# Nanobody design against ribosomal protein uS15

The target is the bacterial small ribosomal subunit protein uS15.

Target sequence: MISKQEKKLLVKKYGKNEKDTGNAFVQVALLTHDIEKLKPHFQANPKDFHSRRGFLAKITQRKTLLAYLKKNDPETYLKCLEEFKLRK

Starting nanobody, numbered sequentially rather than by an antibody scheme: QVQLVESGGGLVQSGDSLRLSCTASGRISEMLWIGWYRQAPGKRRELVADINQKGKPNYADSVKGRFTISRDNTKDTVYLQMNSLKPEDTAVYYCNALHLESLDEYWGKGTQVTVSS

All structures, and all verdicts on whether a mutation helps, harms or preserves binding, are computed rather than measured.

Step 1. Threonine in place of both Asp50 and Asn52, in the binder's CDR2, is predicted to be tolerated. Position 50 trades a salt bridge with target Arg52 for a hydrogen bond and packing. Binder position 52 keeps its hydrogen bond to the backbone of target Gln43, loses the one to Phe42, and now rests against Gln43 and Pro46. Gains and losses appear to cancel, and the starting design remains the parent.

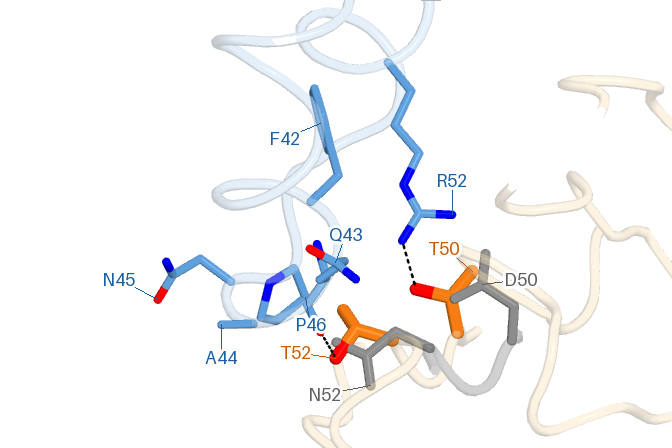
Threonine in place of binder Asp50 and Asn52 near target Gln43, Pro46 and Arg52, with old side chains gray, new ones orange and target residues blue. Here and below, any dashes link polar atoms that lie close in one sampled model; some don't hold up in repeat predictions, and the text doesn't count them.

Step 2. With histidine in place of Asn58 in CDR2 and serine in place of Leu100 in CDR3, the design comes out ahead in the prediction and becomes the parent. His58 touches target Pro46 but gives up Lys47, while Ser100 keeps the backbone hydrogen bond to target Lys39 and lets go of Gln43. Binder Arg44 also no longer sits near target Arg53. Relief of that repulsion may help, since the local contacts alone do not explain the gain.

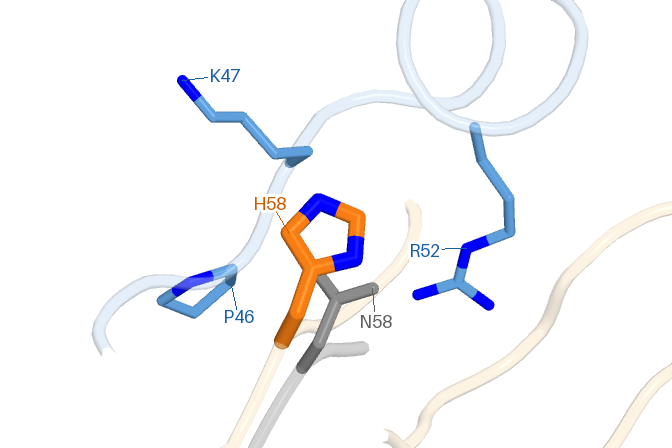
Histidine in place of binder Asn58, beside target Pro46, Lys47 and Arg52.

Step 3. Asparagine in place of Ser100 and valine in place of Leu103, both in CDR3, leave predicted binding about level. The bond from position 100 to target Lys39 survives, as a backbone bond can, and Val103 still reaches target Ile59. Target Lys63 loses its hydrogen bond with binder position 103 and its salt bridge with Asp104, perhaps offset by a new backbone bond from binder Glu101 to target Lys39. The parent stays.

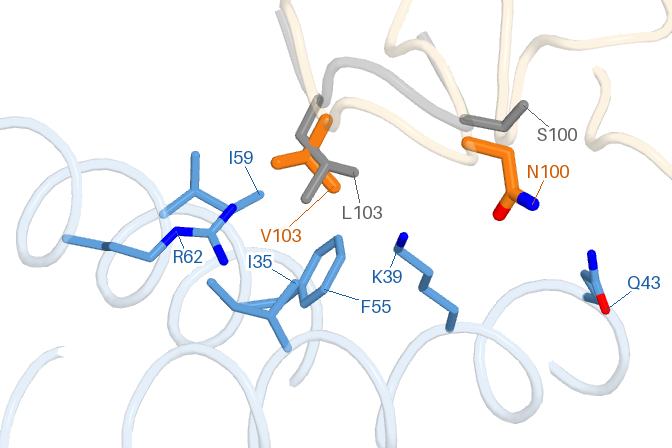
Asparagine in place of binder Ser100 and valine in place of Leu103, near target Lys39 and Ile59.

Step 4. Tyrosine in place of Asp50 and tryptophan in place of Asn52 make a far poorer predicted binder, which is dropped. In the parent, these short side chains form the salt bridge to target Arg52 and a hydrogen bond to the backbone of target Ala44. The variant has no reliable pose to inspect, but two aromatic rings plausibly crowd this close approach.

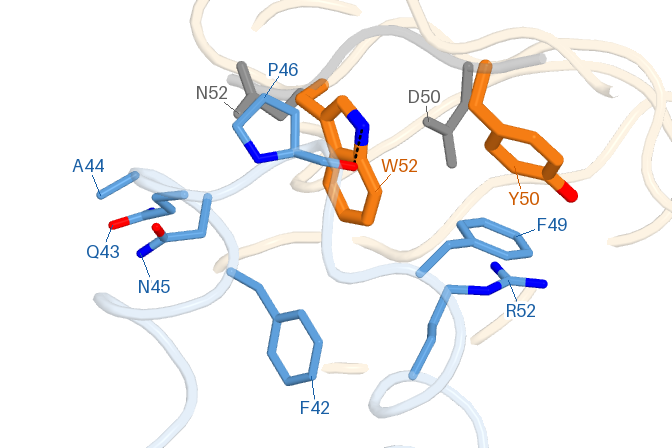
Tyrosine in place of binder Asp50 and tryptophan in place of Asn52, near target Ala44, Pro46 and Arg52.

Step 5. Tyrosine in place of Leu32 in CDR1, with valine in place of Leu98 in CDR3, is predicted to be severely damaging and is not kept. Leu32 lies against target Lys39, Phe42, Gln43 and Phe55, and Leu98 against target Phe55 and Leu56. Enlarging one and shortening the other may spoil the fit to this largely hydrophobic face, though the variant cannot be placed with confidence.

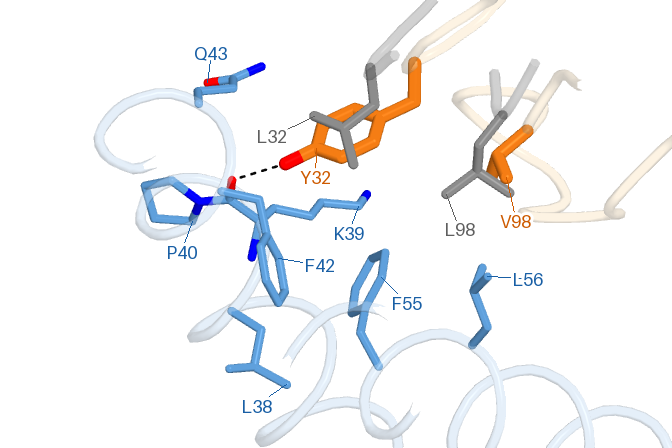
Tyrosine in place of binder Leu32 and valine in place of Leu98, near target Phe42, Phe55 and Leu56.

Step 6. Serine in place of Asp50 and isoleucine in place of Asn52 come out far behind in the prediction, so the parent stands. Serine lacks the charge that pairs with target Arg52, and isoleucine's side chain cannot hydrogen bond to the backbone of target Ala44. The new pose is uncertain. Because step 1 tolerates losing the charge, the loss of polarity at binder position 52 is a reasonable suspect.

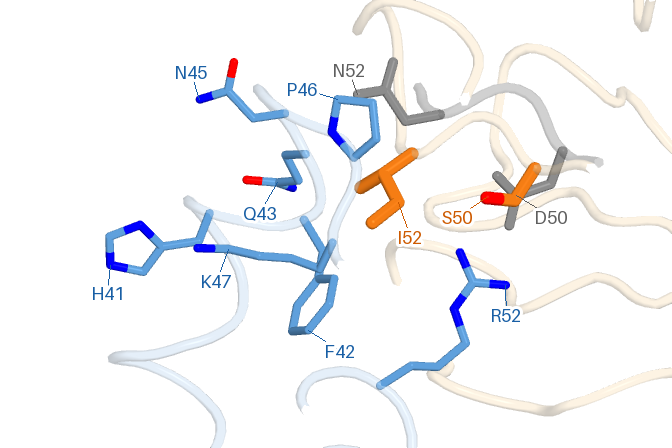
Serine in place of binder Asp50 and isoleucine in place of Asn52, laid onto the parent's pose near target Gln43, Pro46 and Arg52.

Step 7. Isoleucine in place of Leu32, threonine in place of Asp50, serine in place of Asn52 and isoleucine in place of Pro57 give a better predicted binder, and all are carried forward. Ile32 keeps leucine's partners, and position 57 still only grazes target Pro46. Thr50 replaces the salt bridge to target Arg52 with a hydrogen bond and packing, while Ser52 retains the bond to target Ala44 and adds contact with Asn45 and Pro46. Binder Gln53 and Lys54 now bond backbone to backbone with target Gln43. A closer seating of CDR2 may explain the gain, but no single mutation can be credited.

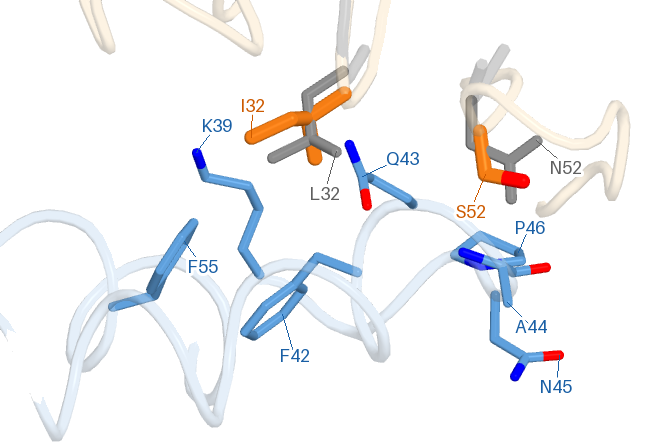
Isoleucine in place of binder Leu32 and serine in place of Asn52, near target Phe42, Gln43, Ala44 and Pro46.

Step 8. With threonine in place of Ile32 and serine in place of Asp104, predicted binding falls sharply and the parent is retained. Threonine brings a hydroxyl to a position that meets target Phe42 and Phe55, and serine cannot reproduce Asp104's salt bridges to target Lys63 and Arg87. Either could be responsible, and no trustworthy pose emerges.

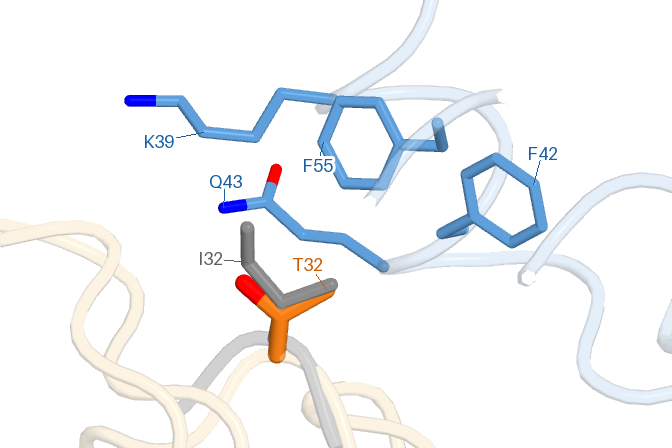
Threonine in place of binder Ile32, among target Lys39, Phe42, Gln43 and Phe55.

Step 9. Glycine in place of Leu98 and asparagine in place of Ser102, both in CDR3, are predicted to be highly damaging and are discarded. Glycine removes the side chain that covers target Phe55 and Leu56 and may also loosen the loop. Ser102 lies against target Arg87 in the parent, but with the variant's placement unresolved, the effect of asparagine is unknown.

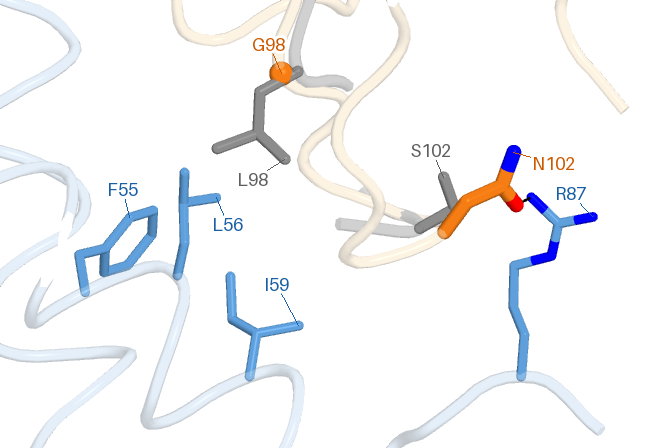
Glycine in place of binder Leu98 and asparagine in place of Ser102, with target Phe55, Leu56 and Arg87.

Step 10. Lysine in place of Ile57 and glycine in place of Ser102 make little difference to the prediction, and the parent is unchanged. Lys57, like isoleucine, hardly reaches target Pro46, while Gly102 leaves target Arg87 and just brushes Lys63. Binder Leu47 gains contact with target Arg52, as binder Ile32 loses target Phe55 and binder Ser100 loses its bond to target Lys39. Both mutated positions seem peripheral.

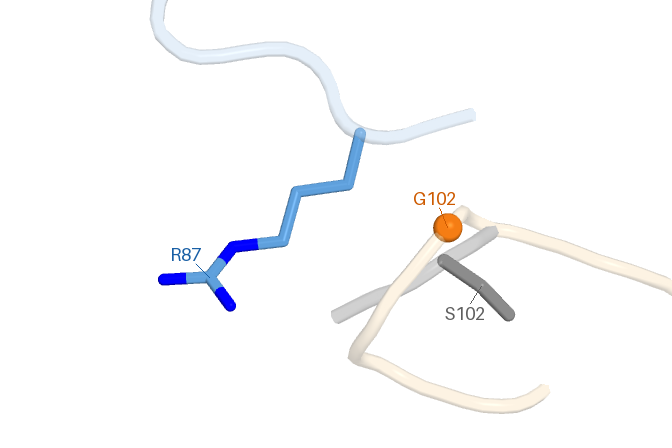
Glycine in place of binder Ser102, with target Arg87.

Step 11. Phenylalanine in place of Trp33, isoleucine in place of Leu103 and lysine in place of both Ser102 and Asp104 yield a much poorer predicted binder, which is set aside. The parent's Trp33, in CDR1, spans target Phe42, Arg52, Phe55 and Leu56, and a smaller ring may cover them less well. Its residues 102 to 104 meet target Ile59, Lys63 and Arg87, where added lysines could turn attraction into repulsion. No dependable pose is available to check either idea.

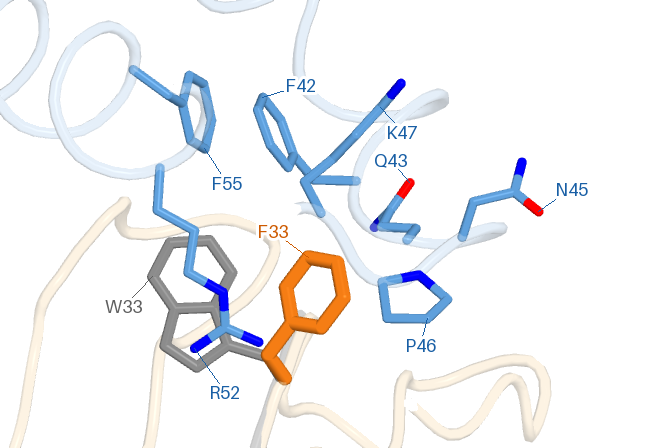
Phenylalanine in place of binder Trp33, laid onto the parent's pose near target Phe42, Arg52 and Phe55.

Step 12. Aspartate in place of Glu30 in CDR1 and threonine in place of Ser52 are predicted to be advantageous, making this the new parent. Position 30 has no stable target contact before or after. Thr52 moves its hydrogen bond from the backbone of target Ala44 to that of Gln43, and nestles against Gln43, Ala44 and Pro46. Target Phe49 exchanges binder Tyr37 for Leu47 and His58, and His58 also reaches target Lys47. Threonine's extra methyl group may improve the fit, although a contribution from Asp30 cannot be excluded.

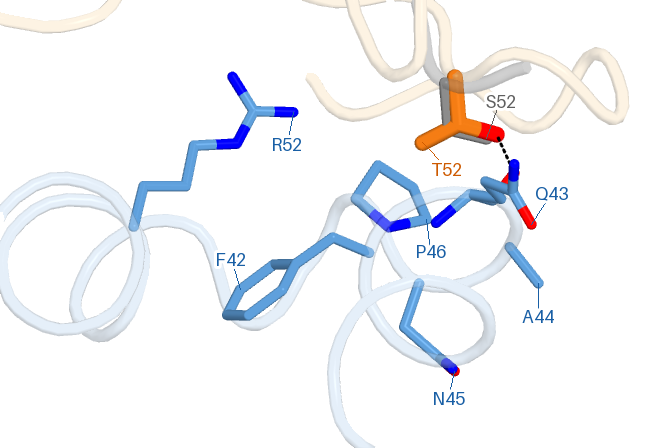
Threonine in place of binder Ser52, beside target Gln43, Ala44 and Pro46.

Step 13. A variant with leucine in place of Ile32 and glycine in place of Ser100 comes out behind in the prediction and is not adopted. Leu32 loses target Lys39, which binder Leu103 picks up, while Gly100 preserves the backbone bond to that lysine. In CDR2, Thr52 loses target Ala44 and Gln53 loses its backbone bond with target Gln43, suggesting that the mutations unsettle this loop indirectly.

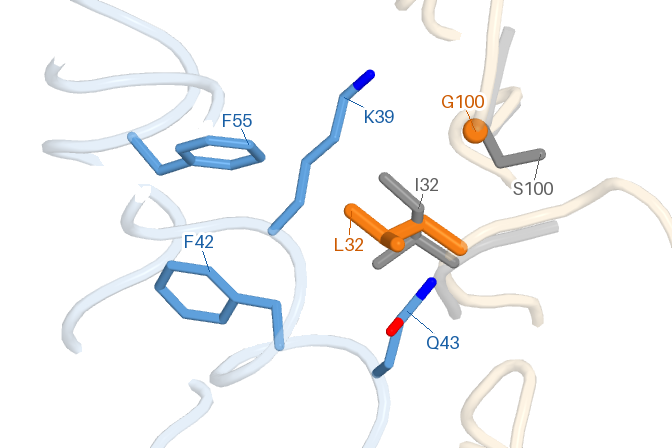
Leucine in place of binder Ile32 and glycine in place of Ser100, near target Lys39, Phe42 and Gln43.

Step 14. Lysine in place of Thr50, arginine in place of Lys54, isoleucine in place of Leu103 and asparagine in place of Asp104 are predicted to do heavy damage. The parent, which stays, has Thr50 bonded to target Arg52 and Asp104 paired with target Lys63. The variant would put like charges together at the first site and remove the salt bridge at the second. Its pose is too uncertain to show whether positions 54 and 103 still meet target Gln43 and Ile59.

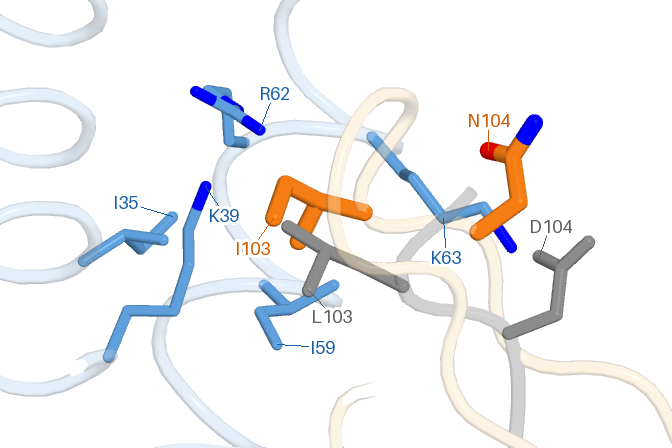
Isoleucine in place of binder Leu103 and asparagine in place of Asp104, near target Ile59, Arg62 and Lys63.

Step 15. Lysine in place of Ile32, arginine in place of Thr52 and isoleucine in place of both Thr50 and Leu98 come out far behind in the prediction, and none is kept. The binder is modelled on a different site. Lys32 bonds to the backbone of target Lys71, binder Arg52 pairs with target Glu75, Ile98 lies on target Lys70 and Lys71, and Ile50 has no consistent partner. Long, charged side chains probably fit poorly at the original site around target Phe42 and Gln43, and a new salt bridge elsewhere is no sign of improvement.

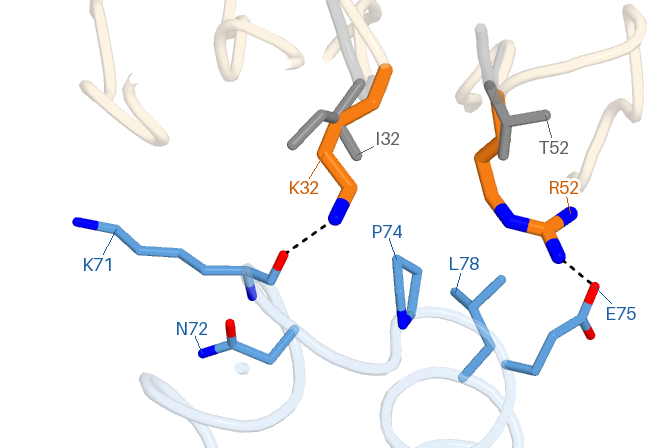
Lysine in place of binder Ile32 and arginine in place of Thr52, with the parent laid onto the variant's pose near target Lys71, Glu75 and Leu78.

Step 16. Leucine in place of Ile32 and asparagine in place of His58, both returns to starting residues, make a poorer predicted binder, so the parent holds. As in step 13, Leu32 loses target Lys39 while binder Leu103 gains it. Asn58 keeps target Pro46 and Lys47 but lacks histidine's contact with Phe49. The repeated result suggests a preference for isoleucine at position 32, although leucine is never tested alone.

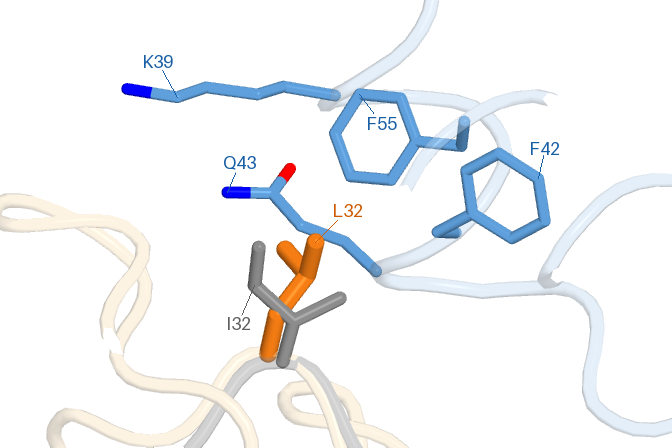
Leucine in place of binder Ile32, among target Lys39, Phe42, Gln43 and Phe55.

Step 17. Valine in place of Ile57, together with arginine in place of Leu98, is predicted to be very damaging and goes no further. No credible pose results. Position 57 scarcely meets target Pro46 and has already accepted proline, isoleucine and lysine. The likelier cause is therefore a charge where Leu98 covers the hydrophobic target residues Phe55 and Leu56.

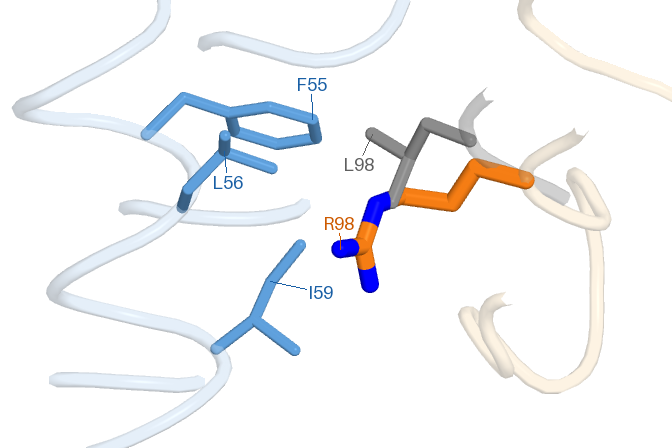
Arginine in place of binder Leu98, beside target Phe55, Leu56 and Ile59.

Step 18. With phenylalanine in place of Ile32 and asparagine in place of Ser102, the design falls far behind in the prediction and the parent remains. Phe32 keeps isoleucine's partners, and position 102 still only skims target Lys63. However, binder Gln53 loses its hydrogen bonds to target Gln43, and Thr52 loses target Ala44. Binder Tyr37 gains target Phe49 and Arg52, and binder Leu103 gains target Lys39. The larger ring may displace CDR2, but these mixed changes do not fully explain so large a drop.

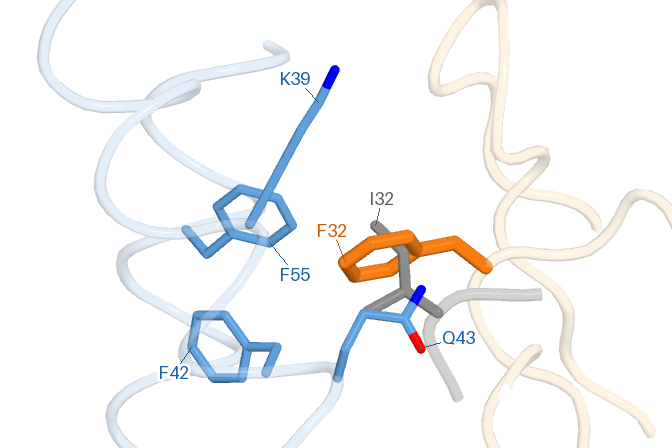
Phenylalanine in place of binder Ile32, among target Lys39, Phe42, Gln43 and Phe55.

The best design overall is that of step 12, a far better predicted binder than the start, with a confidently modelled interface. It carries Asp30, Ile32, Thr50, Thr52, Ile57, His58 and Ser100.

Final sequence: QVQLVESGGGLVQSGDSLRLSCTASGRISDMIWIGWYRQAPGKRRELVATITQKGKIHYADSVKGRFTISRDNTKDTVYLQMNSLKPEDTAVYYCNALHSESLDEYWGKGTQVTVSS

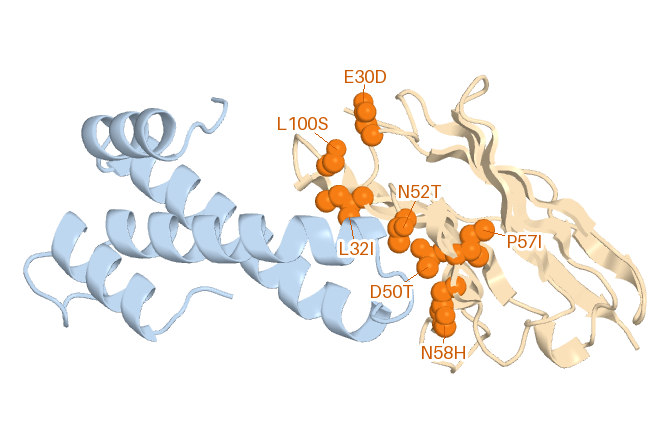
The final complex, with the target pale blue, the binder pale orange and side chains that differ from the start as orange spheres.

The predictions favor a binder that covers the helical surface at target Phe42, Phe55 and Leu56 with closely fitting hydrophobic side chains: isoleucine at 32, tryptophan at 33 and leucine at 98. Shape seems to matter as well as hydrophobicity, since even variants with leucine at 32 trail. Mutations always come in groups here, so each preference is an inference.

Along target Gln43 to Arg52, the predictions favor compact polar residues at binder positions 50 and 52, where threonine can both pack and hydrogen bond. The threonine pair alone is neutral in step 1, so any benefit appears to depend on its surroundings. In the best design, these include the backbones of binder Gln53 and Lys54 bonded to target Gln43, and binder His58 against target Pro46, Lys47 and Phe49. In CDR3, the favored arrangement has a backbone bond from position 100 to target Lys39, an aliphatic residue at 103 on target Ile59, and aspartate at 104 near target Lys63, although step 3 tolerates losing that salt bridge. Binder positions 57 and 102 allow some variation.

The features to avoid are those of the poorest predicted binders: aromatic, polar or charged residues at 32, bulky or positive ones at 50 and 52, a nonpolar one at 52, and replacements for Trp33, Leu98 or Asp104.